Client: My target is the flagellar biosynthesis protein FliT from Cupriavidus: MLPQKKKIITCYEELLRLSSLMCEAARAGNWDTLCALQNGYVTQVSTLKSIDDVALLSAEERRYRYRMLETILSQDAAIRNLVTPKMQELGYLLNSSRRRQELHHTYGSPA

My starting antibody Fv is: VH: QVQLVQSGAEVKKPGSSVKVSCKASGGTSIITFIHWVRQAPGQGLEWIGRINPYNSYTNYNQKFKGRATITADKSTSTAYMELSSLRSEDTAVYYCARDGGGEKPYLEYWGQGTLVTVSS VL: QIQLTQSPSSLSASVGDRVTITCSASSSVDEVYWYQQKPGKAPKAWIYYTDKLESGVPSRFSGSGSGTDYTLTISSLQPEDFATYYCQQNSIFLSTFGGGTKVEIK

Co-folded model of the target and the binder:
């Protein structure tokens, strides 16, 4: 269908689009949207790994690829920074609730 | 359904500039490249340039380098094309068009067109 | 820069005729795209990847070609097919349109 070099560039363009939308979803707290977008993102990464060949790209195409990759990685880091505190917060709340329940169980069952 | 809605017709004097807008509405925001294409009365389609709104990367037809500026505002899903130093031969309908992204790297969606008339 | 030359620039044909439009590139391209435009309207995507029909395009349309030579064929021309057809190449950094082929009723 498309030549391999055009498929490579298209995969980077799609990754850039997906990572940008994922970043927006994370900022808005739209976790269902983030998860749905991540499925598409993982698929594009898998495709890229199977076809990526920098030798097929011209110098200008390599610079374009690099600019996209730089942005994709920056957005990936931003997404992790937005997600990690939320997961830690949920974990903390769940652990606090479990500690209260454990104290009740320990105190109430001398067994 | 994605729709591209362009700003209204403009009448301009030679030497001035025009800035045409193109807003994506209905469905998803700007997905990938937004292209600008013009058509002079009775003439064919002429590609001006494109932008990737996710990194602001632009490419221009050599004919318009130095006169055309394409920008995008991802937060409002709007792309812009500004053409400076207008001449009578710049009289045309200006279209924005969006490629489909991914597996559809062609101009799948087109705006309604914006007539720009350059006359003294 | 790649130039696309469409032939003929215009043609007159009767309903039921077989119509062939050519698009020749100045150097090899990977695929072409075709657009239909009716007077006063924006172009519509019609054929993509050389030979694939866009949704809603009648099966009487077909595309073919490779390298520098591409064609759009209408097997049996219908009244609604009278329009101008443009070919396009869309490289990574540059898009080029052919000059168009106007199909008119005889």
């Amino acid at each position: 269908m498309l030549p391999q070099k055009k498929k490579i560039i298209t995969c980077y363009e799609e990754l850039l689009r997906l990572s940008s939308l994922m970043c927006e979803a994370a900022r808005a707290g739209n976790w269902d949207t983030l998860c749905a977008l991540q499925n598409g993102y993982v698929t594009q990464v898998s495709t890229l790994k199977s076809i990526d060949d920098v030798a097929l790209l011209s110098a200008e195409e390599r610079r374009y690829r690099y600019r996209m990759l730089e942005t994709i990685l920056s957005q990936d880091a931003a997404i992790r920074n937005l997600v990690t505190p939320k997961m830690q917060e949920l974990g903390y709340l769940l652990n606090s609730s479990r500690r209260r329940q454990e104290l009740h169980h320990t105190y109430g069952s001398p067994a | 359904q994605v729709q591209l809605v362009q700003s209204g017709a403009e009448v301009k004097k030679p030497g001035s500039s025009v800035k045409v807008s193109c807003k994506a509405s209905g469905g998803t925001s700007i997905i990938t490249f937004i292209h600008w294409v013009r058509q002079a009365p009775g003439q064919g389609l002429e590609w001006i340039g494109r932008i990737n709104p996710y990194n602001s990367y632009t490419n221009y037809n050599q004919k318009f380098k130095g006169r055309a500026t394409i920008t995008a505002d991802k937060s409002t899903s709007t792309a812009y094309m500004e053409l400076s130093s207008l001449r009578s031969e710049d009289t045309a309908v200006y279209y924005c068009a969006r490629d489909g992204g991914g597996e559809k790297p062609y101009l799948e969606y087109w705006g309604q067109g914006t007539l720009v008339t350059v006359s003294s | 820069q790649i130039q696309l030359t469409q032939s003929p620039s215009s043609l007159s044909a009767s309903v039921g005729d077989r119509v062939t439009i050519t698009c020749s590139a100045s150097s090899s391209v990977d695929e072409v795209y075709w657009y239909q435009q009716k007077p006063g309207k924006a172009p519509k995507a019609w054929i993509y990847y050389t030979d694939k029909l866009e949704s809603g395009v009648p099966s009487r349309f077909s595309g073919s070609g490779s390298g520098t030579d591409y064609t759009l064929t209408i097997s049996s021309l219908q009244p609604e097919d009278f329009a101008t057809y443009y070919c396009q190449q869309n490289s990574i950094f540059l898009s080029t349109f052919g000059g168009g082929t106007k199909v008119e009723i005889k």

How does it sit?

Consultant: All structures and outcomes here are computed predictions, not measurements. Numbering runs sequentially along each chain; antibody residues are marked heavy or light, and the rest are the target's.

Heavy F33 rests against E13, heavy Y54 and N55 share the helical patch of L16, R17 and S20, and heavy Y57 meets Y64 and R67. Light I92 and F93 together cover I9, E60, E61 and Y64. Near the target's N-terminus, light Y49 touches L2 and light D30 touches P3, while K6 forms a salt bridge with light E31 and a backbone hydrogen bond with light N90.

Client: What do heavy I31→L, T32→F and R50→K do together?

Consultant: This candidate outperforms the start in silico, so all three carry forward. In CDR-H1, heavy F32 lies against R17, which threonine only grazed, and light I92 gains contact with K6. Heavy positions 31 and 50 make no consistent contact before or after. No single substitution can be credited.

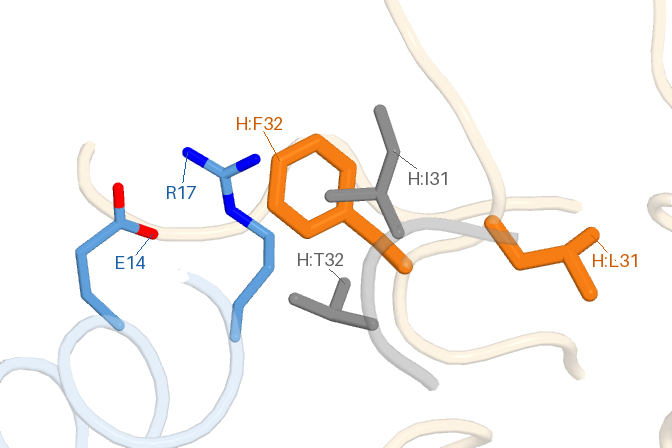
Heavy T32→F and I31→L near target E14 and R17, with old side chains gray, new ones orange and target residues blue. Here and below, any dashes link polar atoms that lie close in one sampled model; the text follows the consensus of the predictions, so the two can differ.

Client: And heavy Y54→F, Y57→F and G102→E?

Consultant: They are predicted to weaken binding relative to the best design so far. Without their hydroxyls, heavy F54 loses L21 and heavy F57 loses R67. Heavy E102 reaches T10 and hydrogen-bonds to Q44, apparently without compensating.

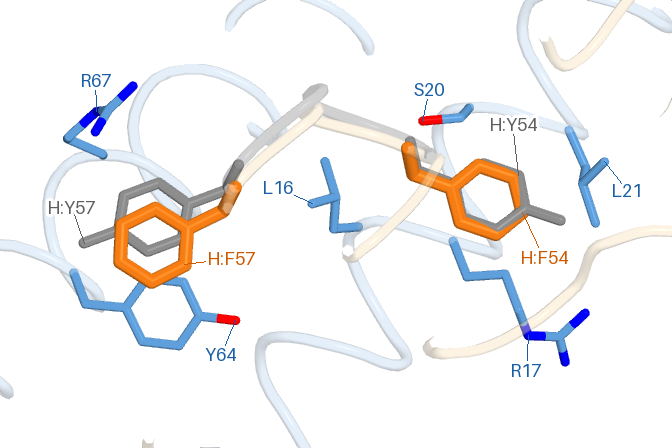
Heavy Y54→F and Y57→F with target L16, R17, S20, L21, Y64 and R67.

Client: What about heavy G102→S and P105→L with light F93→S?

Consultant: The combination is expected to hurt. Heavy S102 hydrogen-bonds to E13, but heavy L105 loses proline's contact with L2, and light S93 holds E60 while giving up E61 and Y64. The antibody also shifts, making blame hard to assign.

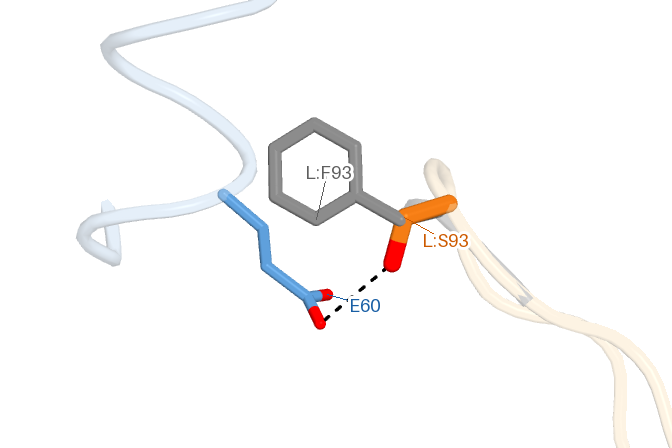
Light F93→S near target E60, with the old binder overlaid on the new pose.

Client: And light F93→N alone?

Consultant: It underperforms badly in silico. The CDR-L3 phenylalanine spans E60, E61 and Y64, whereas asparagine keeps only E60. The pose moves and contacts with E13, L2 and P3 are lost, suggesting that the ring helps orient the whole antibody.

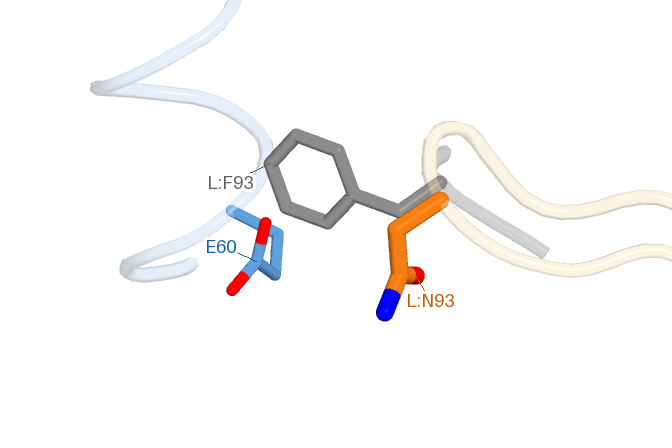
Light F93→N beside target E60, with the old binder overlaid on the new pose.

Client: How does heavy N55→R fare?

Consultant: It is predicted to weaken binding sharply. This CDR-H2 asparagine sits against L16, while arginine finds no lasting partner. A long, charged side chain probably suits that hydrophobic spot poorly.

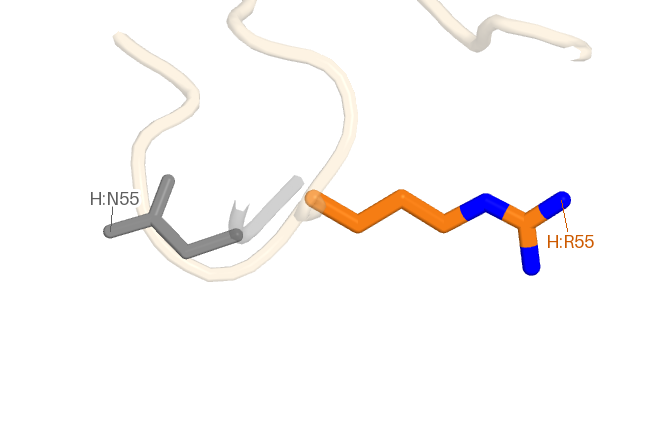
Heavy N55→R, with the old binder overlaid on the new pose and no target residue close enough to draw.

Client: What about light F93→Y?

Consultant: That is expected to hurt greatly. Tyrosine touches E60 and hydrogen-bonds to its backbone, but leaves E61 and Y64. Aromatic character alone seems insufficient: like serine and asparagine, tyrosine adds a polar group and loses phenylalanine's broader packing.

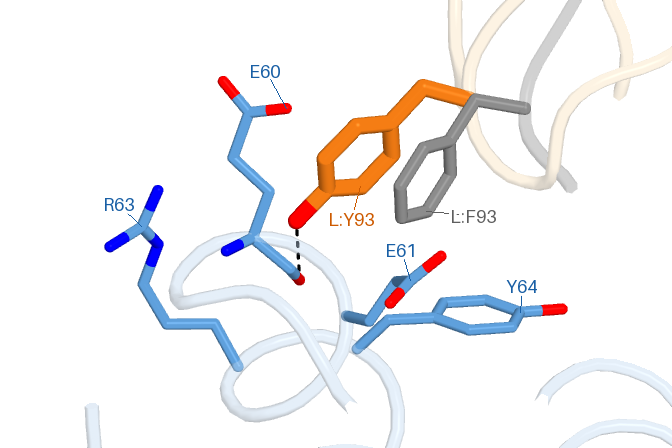
Light F93→Y with target E60, E61, R63 and Y64.

Client: And heavy G102→D, in CDR-H3?

Consultant: This candidate underperforms in silico. Aspartate packs against T10, which glycine only brushed, so the contacts don't explain the result. Losing glycine's backbone freedom may be the cost.

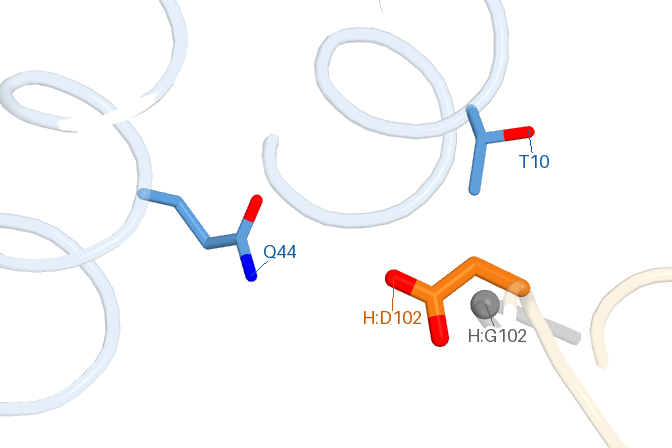
Heavy G102→D near target T10 and Q44.

Client: What happens with light I92→H?

Consultant: Predicted binding is far weaker. Isoleucine nestles among K6, I9, E61 and Y64; histidine merely skims Y66, and the antibody moves, shedding heavy-chain contacts. The polar ring likely cannot replace a branched hydrocarbon between these helices.

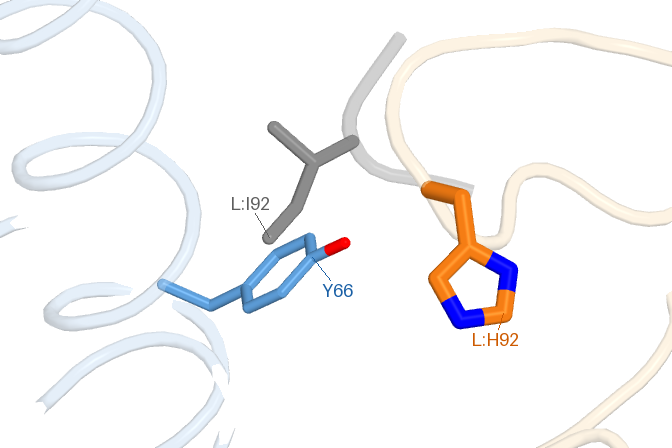
Light I92→H near target Y66, with the old binder overlaid on the new pose.

Client: What if heavy F32→T restores the starting residue?

Consultant: It performs about the same in silico, although contact with R17 fades. The phenylalanine therefore seems unlikely to explain the earlier gain alone. The best design so far keeps heavy F32.

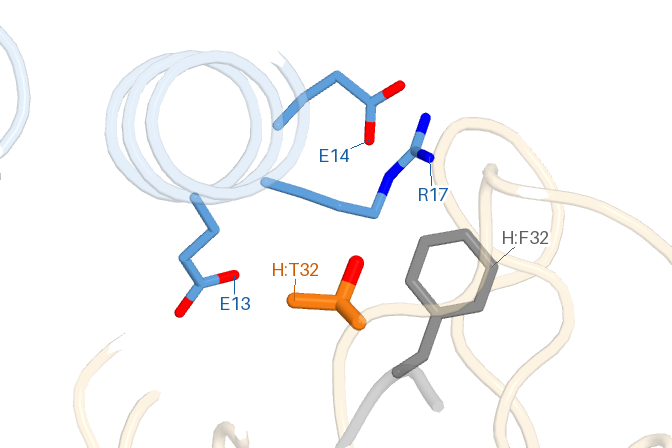
Heavy F32→T with target E13, E14 and R17.

Client: And light Y33→F?

Consultant: Little change is expected, and it is not adopted. This CDR-L1 tyrosine hardly reaches L2 and phenylalanine makes no stable contact, so the hydroxyl appears dispensable.

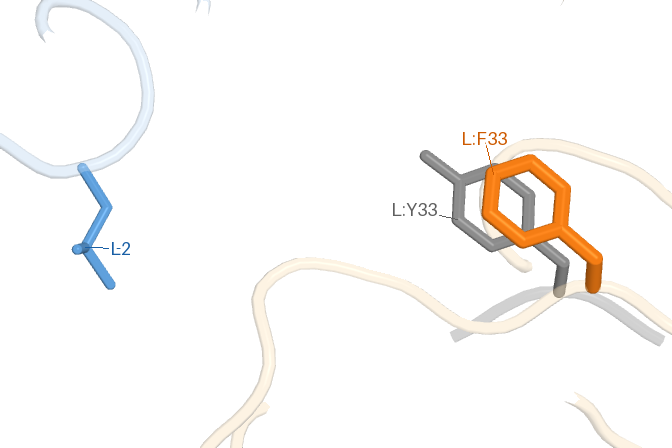
Light Y33→F near target L2.

Client: What does the charge reversal light E31→R do?

Consultant: Predicted binding is essentially unchanged, so glutamate stays. Arginine trades the K6 salt bridge for a hydrogen bond to the M1 backbone and packing against L2. These may offset what is lost.

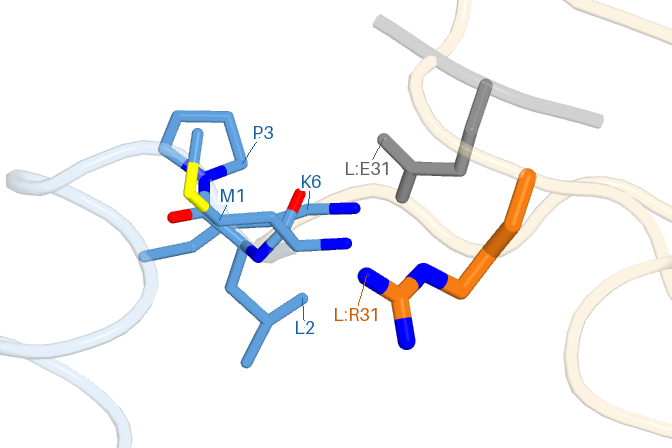
Light E31→R with target M1, L2, P3 and K6.

Client: How about heavy Y54→K?

Consultant: It underperforms severely in silico. Tyrosine covers L16, R17, S20 and L21, whereas the lysine candidate cannot be placed reliably. Its contacts are thus unknown, though replacing a broad ring with a positive charge beside R17 is plausibly unfavorable.

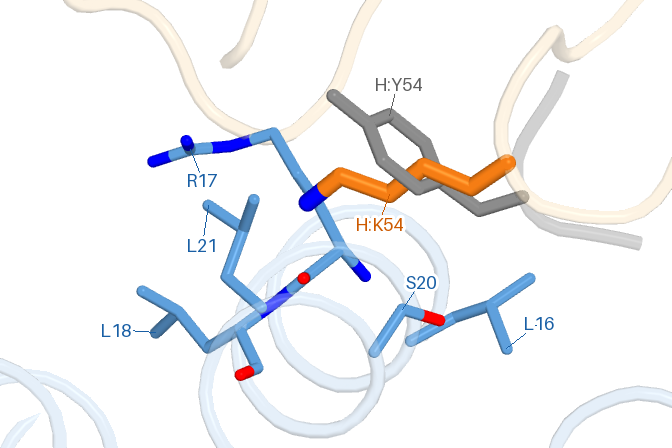
Heavy Y54→K overlaid on the earlier pose, near target L16, R17, S20 and L21.

Client: And heavy F33→Y with light E31→D and Y49→W?

Consultant: Together they are expected to hurt. Heavy Y33 adds hydrogen bonds to E13 and Y64, but the shorter light D31 loses the K6 salt bridge, light W49 leaves L2, and light N90 loses its bond to K6. The light-chain losses may outweigh the new bonds.

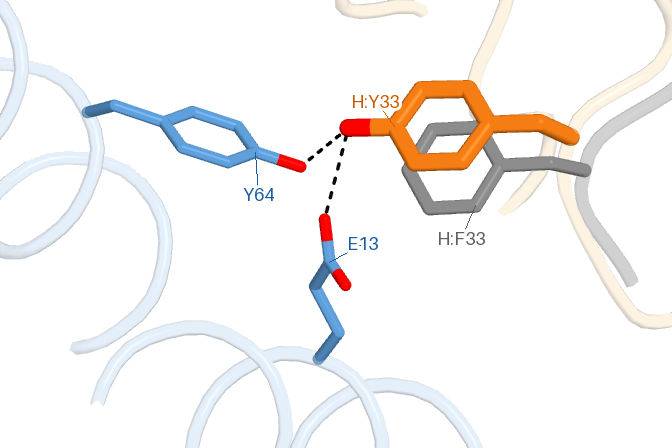
Heavy F33→Y with target E13 and Y64.

Client: What about heavy N52→W?

Consultant: It is predicted to strengthen binding and joins the best design so far. Asparagine only grazed the target; tryptophan lies across E13, L16 and R17, its broad ring probably filling spare room beside the helix. Heavy L31 now engages R17 and L21, while heavy F33 gives up E13 and heavy Y54 gives up L16 and R17.

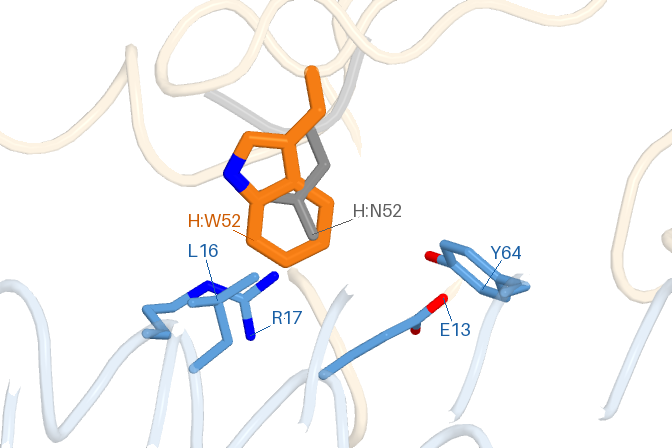
Heavy N52→W with target E13, L16, R17 and Y64.

Client: And light I92→L?

Consultant: This candidate underperforms by a wide margin in silico. Leucine retains K6, I9 and E61 but misses Y64, and heavy G102 loses a backbone hydrogen bond to E14. Those modest changes hardly explain so large a drop; isoleucine's exact shape may matter.

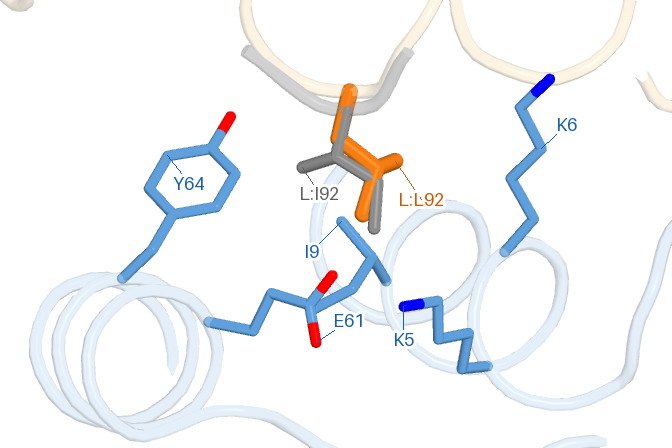
Light I92→L among target K5, K6, I9, E61 and Y64.

Client: How does light N90→W do?

Consultant: It is expected to help, and it is kept. Tryptophan preserves the backbone hydrogen bond to K6 and adds packing there, plausibly against lysine's hydrocarbon stem. Light Y49 gains M1, although heavy W52 loses R17 and heavy G102 loses its bond to E14.

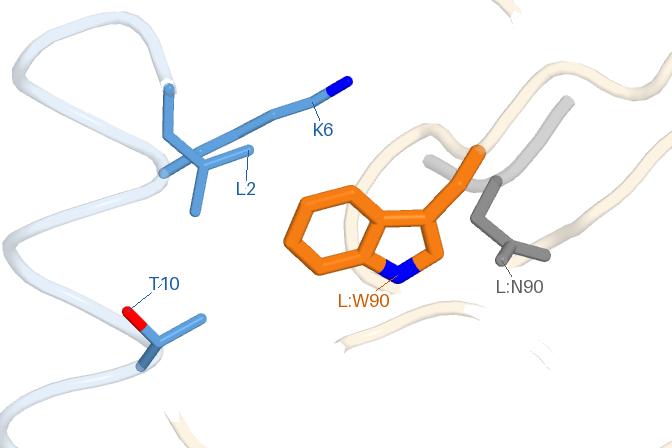
Light N90→W with target L2, K6 and T10.

Client: Which design is best overall?

Consultant: The one carrying heavy I31→L, T32→F, R50→K and N52→W with light N90→W. It far outperforms the start in silico, with a confidently predicted interface: VH: QVQLVQSGAEVKKPGSSVKVSCKASGGTSILFFIHWVRQAPGQGLEWIGKIWPYNSYTNYNQKFKGRATITADKSTSTAYMELSSLRSEDTAVYYCARDGGGEKPYLEYWGQGTLVTVSS VL: QIQLTQSPSSLSASVGDRVTITCSASSSVDEVYWYQQKPGKAPKAWIYYTDKLESGVPSRFSGSGSGTDYTLTISSLQPEDFATYYCQQWSIFLSTFGGGTKVEIK

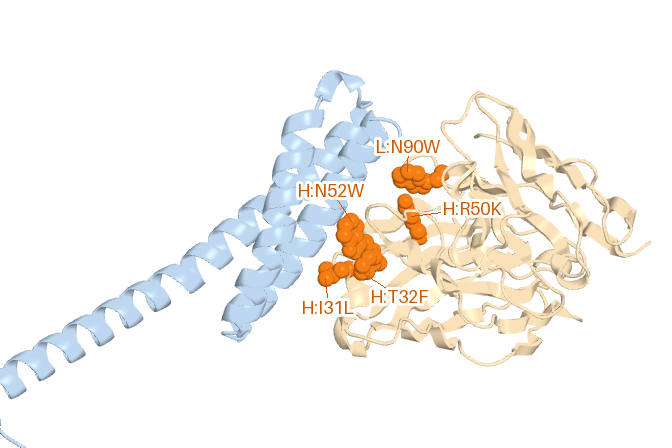
The final complex, with the target pale blue, the binder pale orange and side chains that differ from the start as orange spheres.

Client: So what does this target want from a binder?

Consultant: The predictions favor closely fitted hydrophobic side chains in CDR-L3: light I92 against K6, I9 and E61, light F93 across E60, E61 and Y64, and light W90 on K6. Along the helix from E13 to L21 they favor broad rings at heavy W52 and Y54, with heavy L31 alongside, while heavy Y57 covers Y64 and R67. Light D30 and E31 form salt bridges with K6, though the latter appears replaceable.

They disfavor polar replacements at light 92 and 93, even leucine at light 92, and positive charges at heavy 54 and 55. Glycine remains preferred at heavy 102, although only aspartate is assessed alone there. Above all, they caution against giving up broad packing for an extra hydrogen bond.